# Design review: a minibinder for an archaeal 16S rRNA aminocarboxypropyltransferase

## The starting design and how it sat

The starting design was a 65-residue helical minibinder set against an archaeal 16S rRNA aminocarboxypropyltransferase. All structures and binding effects described here were computed, not measured.

Target sequence: MRIYVLHLGGDDPRRNTALRLHRKGLVRLLKTPRQVPRGLIVLSPLSERALSPADRGAAERRGILAVDTSWRLVDSAFRGIPGIHRALPLLYAANPVNYGRPAVLSTAEAIAAALYILGHRDAAREILSPFAWGHSFFSLNYELLEAYASCRDSSEVLRVQREFIEAVQEG

Starting design: HKLSPEELEELRIELEIADNKIRYFEERLKDTGGEDAEEGRELIERLKRRRREREAYLERKEREA

Predicted starting complex, target first:
């Protein structure tokens, strides 16, 4: 699976998970939207479609893109990026800065989640292997990740998410 | 006019998508300050307003079904 990160600047480089992945040779780093290959699965919080196993073929053909950008740029950056935009479904961060927080995954966690949902479980584990907390991401999200990976399409992923949220709120 | 069960489910999916966006940006806003925080609040309020409109429409159509 080809894995790209569009790095548009932002946080402390020593804490940036995308730059660490690049230093380990696990992702290809891009600096401008012009460099983005066409047809990638683009991880975008603004997408109207959740990532699902239905995206596996496109991801295997062209690859996936994560976008590492500041909050100020999030709206404009995604608007200009070509590809097939998909939002990750609800998952919880395991990195020490945001442990247990919903939705706000580090770049490395977002890539690992995407790979897992797309059926590439070993690649997902490899992406988080540079981080001591990496195994915690998969154990924290085990039931959600397995349920999402078993779905057929985006609608099923969203129904699984809704059922999970309702169960947590009841319980 | 009445909506089919499939059309009602499409509306429920739209609400879930709206909730995903609102959840994402609200969590990001917690760590955001200054001018970016104001832009984030404005975006979130637009998303919430549209969600409320869609929810009200769905509730009306569910009563008719």
């Amino acid at each position: 699976m080809r894995i790209y990160v569009l790095h548009l600047g932002g946080d402390d480089p020593r804490r940036n998970t995308a730059l660490r992945l690049h230093r380990k040779g696990l992702v290809r780093l891009l600096k401008t939207p012009r460099q983005v290959p066409r047809g990638l699965i683009v991880l975008s919080p603004l997408s109207e479609r959740a990532l699902s196993p239905a995206d596996r073929g496109a991801a295997e053909r062209r690859g996936i893109l994560a976008v590492d950008t500041s909050w100020r740029l999030v709206d404009s950056a995604f608007r200009g990026i070509p590809g097939i935009h998909r939002a990750l479904p609800l998952l919880y961060a395991a990195n020490p800065v945001n442990y247990g927080r919903p939705a706000v995954l580090s770049t490395a966690e977002a890539i690992a989640a995407a790979l897992y949902i797309l059926g590439h479980r070993d690649a997902a584990r490899e992406i988080l292997s540079p981080f001591a907390w990496g195994h915690s991401f998969f154990s924290l999200n085990y039931e959600l990740l397995e349920a999402y990976a078993s779905c057929r399409d985006s609608s099923e992923v969203l129904r699984v998410q809704r059922e999970f949220i309702e169960a947590v709120q009841e319980g | 006019h009445k909506l089919s069960p499939e059309e009602l489910e499409e509306l429920r999916i739209e609400l879930e998508i709206a909730d995903n966006k609102i959840r994402y940006f609200e969590e990001r806003l917690k760590d955001t300050g200054g001018e970016d925080a104001e832009e984030g609040r404005e975006l979130i309020e637009r998303l919430k307003r549209r969600r409320r409109e869609r929810e009200a429409y769905l509730e009306r159509k569910e009563r008719e079904a």

Helix 1 of the binder supplied most of the interface. Its E9, I13, E16 and N20 lay along the target helix bearing S155, L158, R159, Q161 and R162. Binder I17, K21, Y24 and F25 met the target loop around P45 to E48, while binder R23, E27 and D31 faced the loop at R101 to V104. Target W71 was surrounded by the binder's F25, R28, T32 and, from helix 2, D36.

Each step changed the baseline, meaning the best design up to that point, and was compared with it.

## The middle of helix 1

Step 1 was F25→Y, at a binder ring that rested against target L46, W71 and V74. The model expected binding to fall sharply, and the change was dropped. No reliable pose emerged, but a plausible reason is that this nonpolar patch offered the added hydroxyl neither room nor a hydrogen-bond partner.

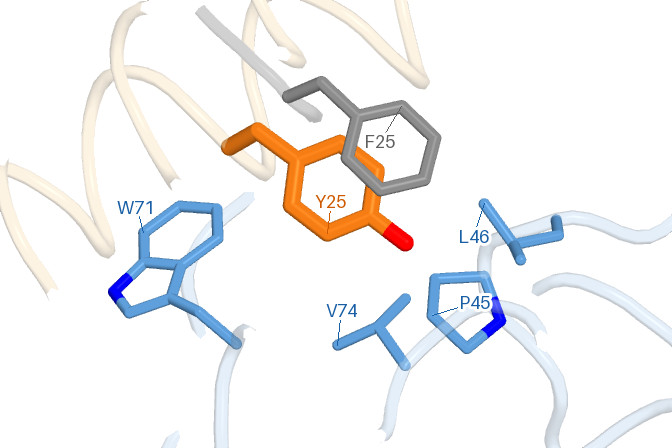
F25→Y, with the old side chain in gray, the new one in orange, and target P45, L46, W71 and V74 in blue. In every panel, a dashed line is a polar contact in that particular model; the description keeps to bonds found in a majority of the models.

Step 2, R23→L, replaced an arginine that lay against target A103. Grafting it onto the baseline loosened the predicted grip, so R23 stayed. The leucine touched target P102 and A103, while binder E16 traded its hydrogen bond to target Q161 for a salt bridge with R162. That trade may have been unfavorable, though the contacts did not clearly explain the loss.

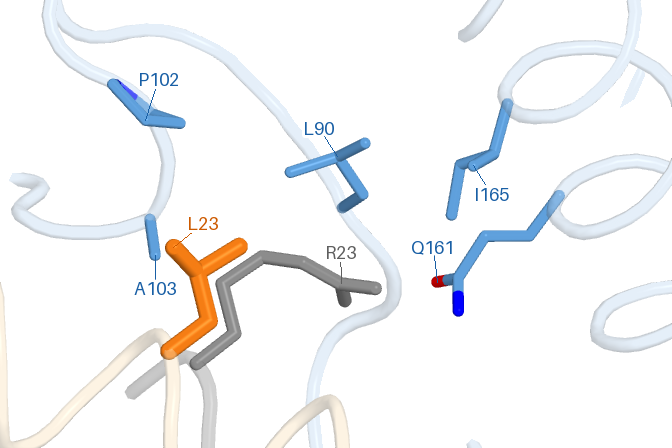
R23→L beside target P102, A103 and Q161.

Step 3 was K21→Y + R28→W. Binder K21 had leaned on target L46 and formed a salt bridge with E48, and binder R28 had lain against target W71. The prediction placed the pair far below the baseline, with no trustworthy pose, and neither change was kept. Losing the salt bridge or crowding in either large ring could have been responsible.

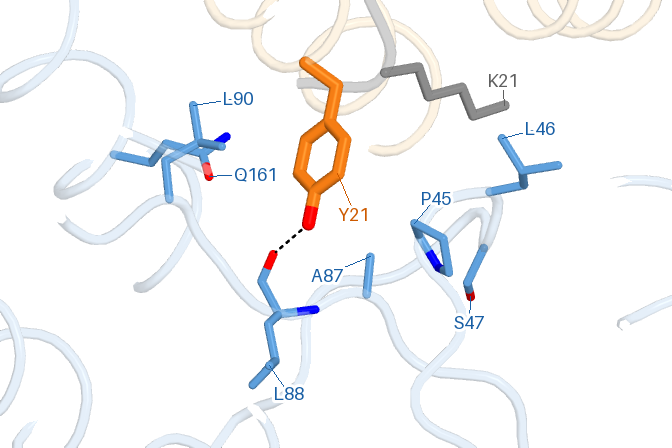
K21→Y among target P45, L46, S47 and L88.

## Helix 2 beside target W71 and R72

Step 4, E39→I, changed a helix 2 glutamate that only grazed target R72. With it in place, the baseline was outperformed in predicted binding, and I39 was carried forward. The isoleucine settled against both W71 and R72 of the target. A branched hydrocarbon probably covered the indole ring and the arginine's aliphatic stem better than a carboxylate, which is costly to take out of water.

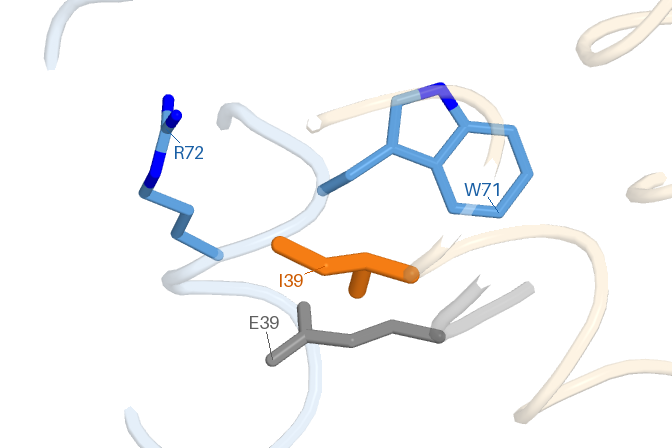
E39→I next to target W71 and R72.

## The surfaces around target L158 and W71

Step 5 was I17→L, at a helix 1 residue touching target E48 and L158. By the model's reckoning, the variant bound about as well as the baseline, which kept I17. Leucine held both contacts and reached target R49, and binder I13 came against target S155, but binder K21 lost a hydrogen bond to the backbone of target L46. These shifts may have cancelled out.

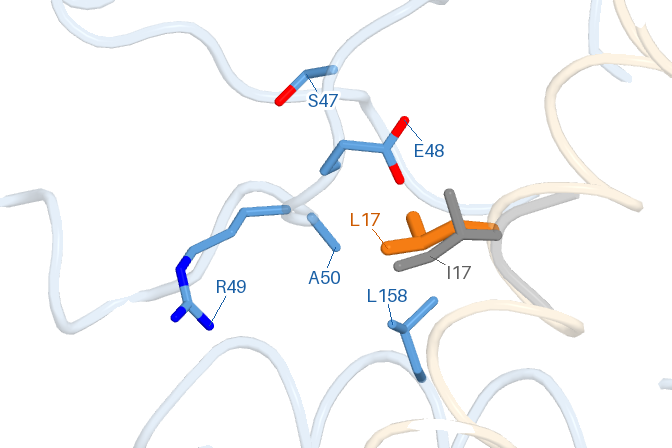
I17→L with target E48, R49 and L158.

Step 6 combined I13→N + D36→W. In this baseline, binder I13 only brushed target S155, L158 and R162, while binder D36 touched target W71 and formed a salt bridge with R72. Predicted binding deteriorated greatly, and the pair was discarded. The variant could not be placed with confidence. A polar amide near target L158 and a bulky ring in place of the salt bridge were both possible causes.

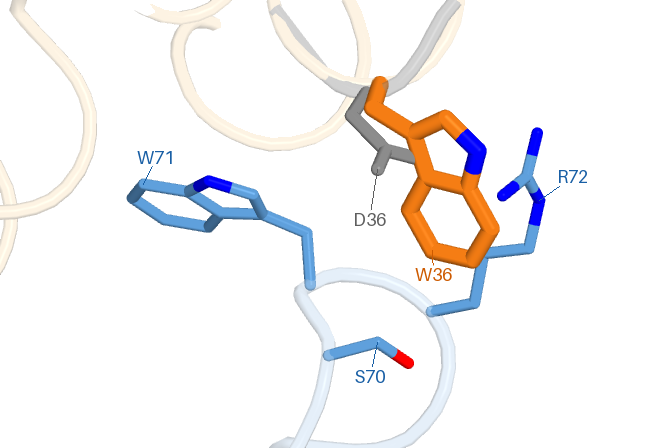
D36→W near target S70, W71 and R72, with the variant laid onto the earlier design's pose.

Step 7, R28→E + D36→M, replaced two binder neighbors of target W71, of which D36 also paired with target R72. The model expected binding to fall steeply, and the baseline stood. There was no dependable pose to inspect. The charge reversal at 28 and the loss of charge at 36 might each have disturbed the fit around the tryptophan.

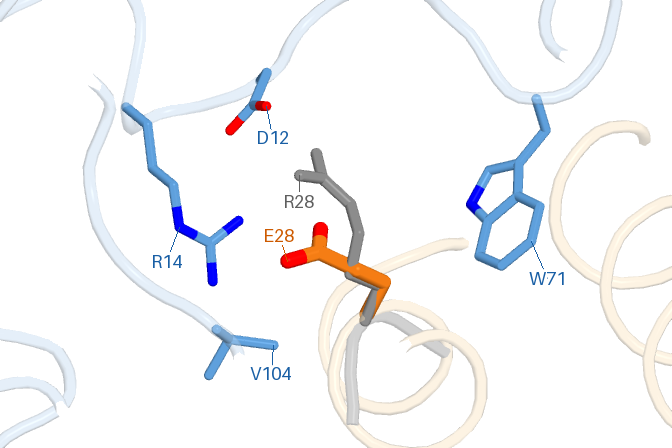
R28→E near target D12, R14, W71 and V104, with the variant overlaid on the earlier design's pose.

Step 8, E16→G, removed a helix 1 side chain that lay across target L158 and R162 and hydrogen-bonded to Q161. The change improved the modelled grip and joined the baseline. Glycine itself hardly reached target Q161, but binder I13 now pressed on target S155 and L158, and binder E9 on target R159. Since glycine usually destabilizes a helix, the gain suggested that glutamate had fitted poorly, perhaps holding its neighbors away from the target.

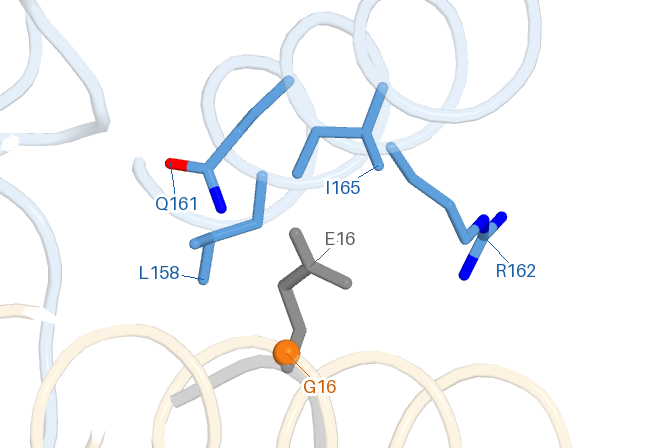
E16→G facing target L158, Q161, R162 and I165.

Step 9 was E9→Y + I17→E. Binder E9 had formed salt bridges with target R159 and R162, and binder I17 had sat against target E48 and L158. The computed ranking put the variant far below the baseline, and it was set aside without a credible pose. Tyrosine could not keep the salt bridges, and a carboxylate at 17 would probably repel target E48, but the two effects were not separated.

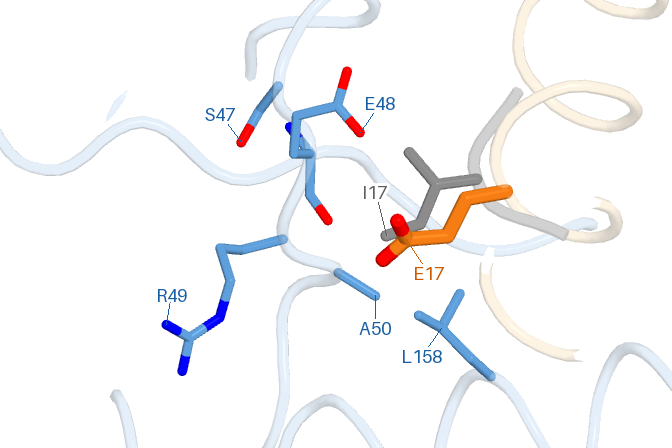
I17→E beside target E48, R49 and L158.

Step 10 was R28→Q + D36→W. Binder R28 rested on target W71 and hydrogen-bonded to the backbone of T69, though it lay near the like charge of target R14. Binder D36 still met target W71 and R72. The baseline remained by far the better predicted binder and was retained. The variant's position was unresolved, so any relief from repulsion could only be guessed at, and lost polar bonds or added bulk may have outweighed it.

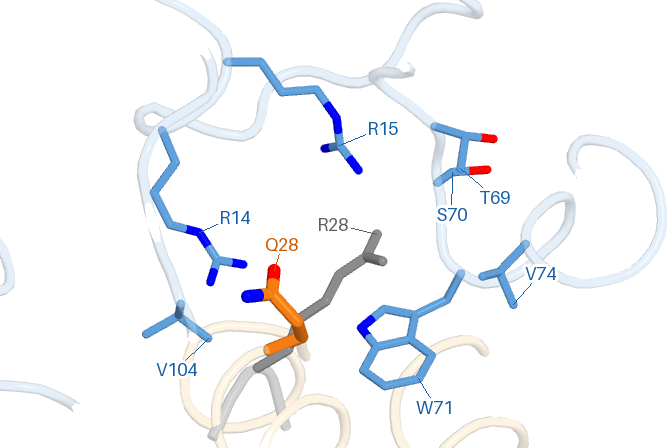
R28→Q near target R14, T69 and W71, with the variant laid onto the earlier design's pose.

Step 11, I13→L, altered the branching of a binder side chain touching target S155 and L158. By the model's reckoning, binding was about equal, and I13 stayed. Leucine extended to target R159, while binder E9 lost its close packing against that arginine, so one contact seemed simply to replace another.

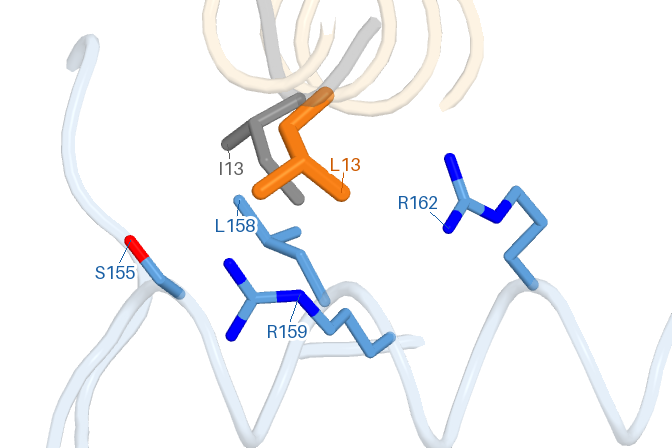
I13→L along target S155, L158, R159 and R162.

Step 12 was E9→Q + F25→M. Binder E9 had paired with target R159 and R162, and binder F25 had nestled among target P45, L46, W71 and V74. Computed binding deteriorated severely, no convincing pose was found, and both changes were dropped. Glutamine lacks the charge and methionine the flat, rigid ring, and either loss could have mattered.

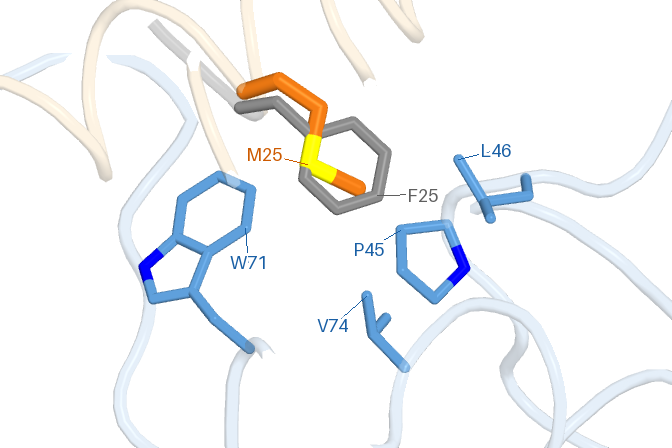
F25→M among target P45, L46, W71 and V74.

Step 13 was I17→V + D36→N. Binder I17 touched target E48 and L158, and binder D36 touched target W71 while pairing with R72. The model expected binding to fall a long way, so the baseline was unchanged. Valine kept the same neighbors and asparagine stayed on target W71, but the salt bridge to R72 was gone, as was the packing of binder E9 on target R159. The missing charge was a likely contributor, although the smaller side chain at 17 could not be cleared.

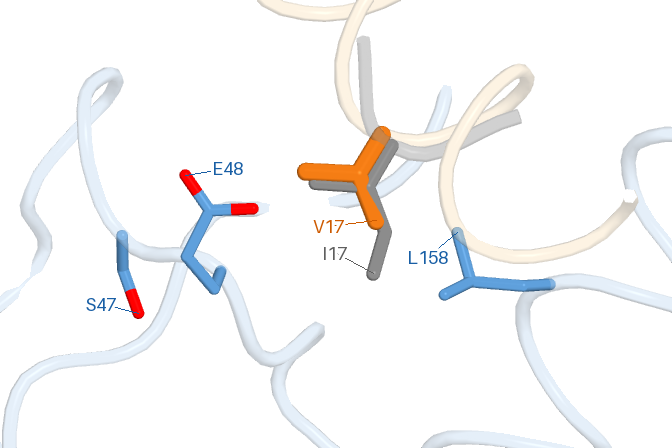
I17→V with target S47, E48 and L158.

Step 14 was I13→L + G16→V. Binder I13 lay on target S155 and L158, and binder G16 scarcely met target Q161. Grafting the pair onto the baseline improved its predicted grip, and both were carried forward. Leucine again took over the packing on target R159 from binder E9, and valine covered target L158 and R162. Because I13→L alone had been neutral on the same baseline, valine probably drove the gain, perhaps with help from leucine. It restored packing at 16 without glutamate's length or charge.

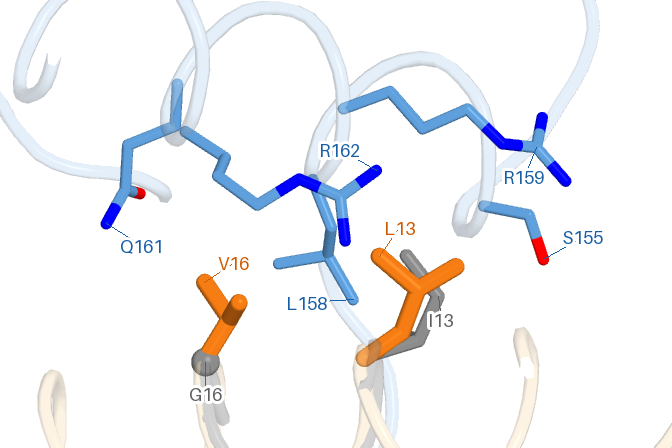
I13→L + G16→V against target S155, L158, R159, Q161 and R162.

## Helix 1 at target Q161 and the P45 and R101 loops

Step 15 was N20→A + Y24→F. Binder N20 had hydrogen-bonded to target Q161, and binder Y24 had spanned target P45 and A103. The prediction placed the variant far below the baseline, and it was not kept. Alanine lost the hydrogen bond, phenylalanine held only P45, and binder R23 also left target A103. Binder R28 shifted from the backbone of target T69 to that of L105 and touched V104. The removed polar groups may have helped seat helix 1, though their separate shares were unknown.

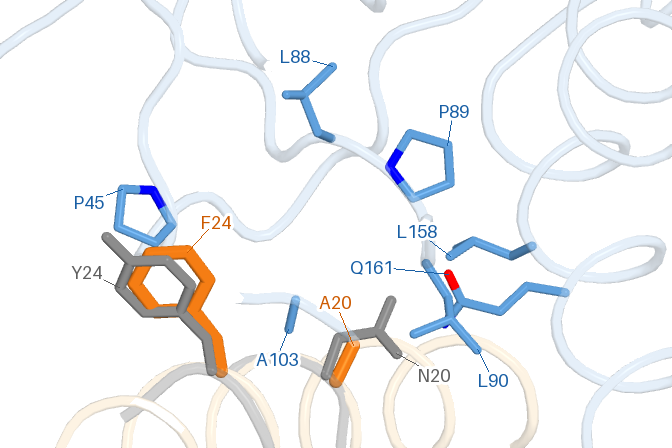
N20→A + Y24→F with target P45, A103 and Q161.

Step 16, D31→N, neutralized a binder aspartate that formed a salt bridge with target R101. The baseline was roughly matched in predicted binding and kept D31. Asparagine hydrogen-bonded to target N98 and R101, and binder L29 came into contact with target W71, which may have made up for the lost charge pair.

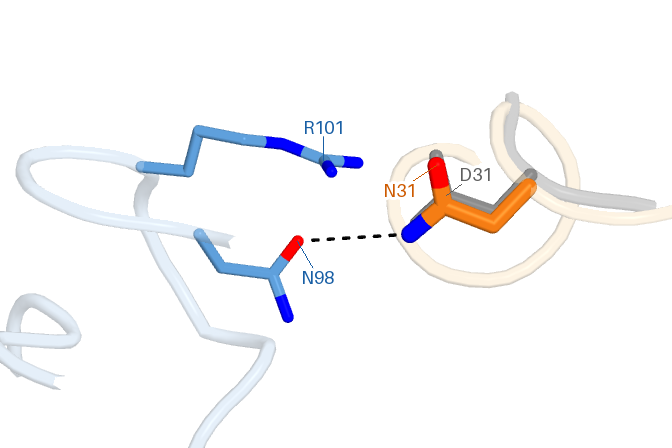
D31→N beside target N98 and R101.

Step 17, K30→E, reversed the charge of a binder residue that just skimmed target R101. By the model's reckoning, the variant bound about as well as the baseline, and K30 stayed. Glutamate was similarly peripheral, probably too loosely engaged for its charge to count.

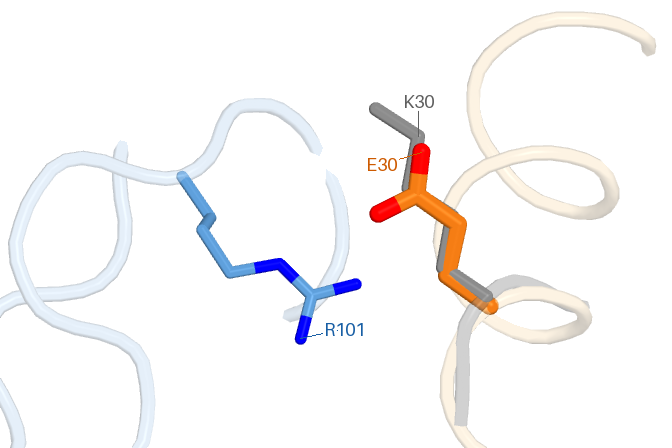
K30→E near target R101.

## The whole interface

The best design was the one from step 14, which differed from the start by I13→L + E16→V + E39→I. It ranked far above the start in predicted binding, and its interface was modelled with confidence.

Final design: HKLSPEELEELRLELVIADNKIRYFEERLKDTGGEDAEIGRELIERLKRRRREREAYLERKEREA

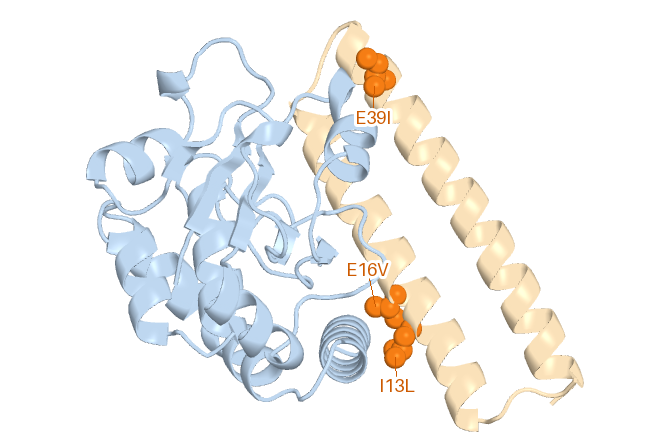
The final complex, with the target in pale blue, the binder in pale orange, and side chains that differ from the start as orange spheres.

Along the target's L158 helix, the predictions favored aliphatic binder side chains: valine at 16 ahead of glycine or glutamate, and leucine or isoleucine at 13 and 17. Around target W71, they favored isoleucine over glutamate at binder position 39 and phenylalanine at 25, where even tyrosine was strongly disfavored.

The favored designs also kept polar partners around these patches: binder E9 for target R159 and R162, N20 for Q161, K21 for E48, R28 for the T69 backbone and D36 for R72, along with binder Y24 against target P45 and A103. These were changed only in pairs, so their individual importance remained an inference, but every such pair fared far worse. Binder positions 30 and 31 tolerated the changes tried. Overall, the predictions favored adding compact hydrophobic contact beside target L158 and W71, while avoiding leucine at binder position 23 and the exchange of charged partners for bulky aromatic rings.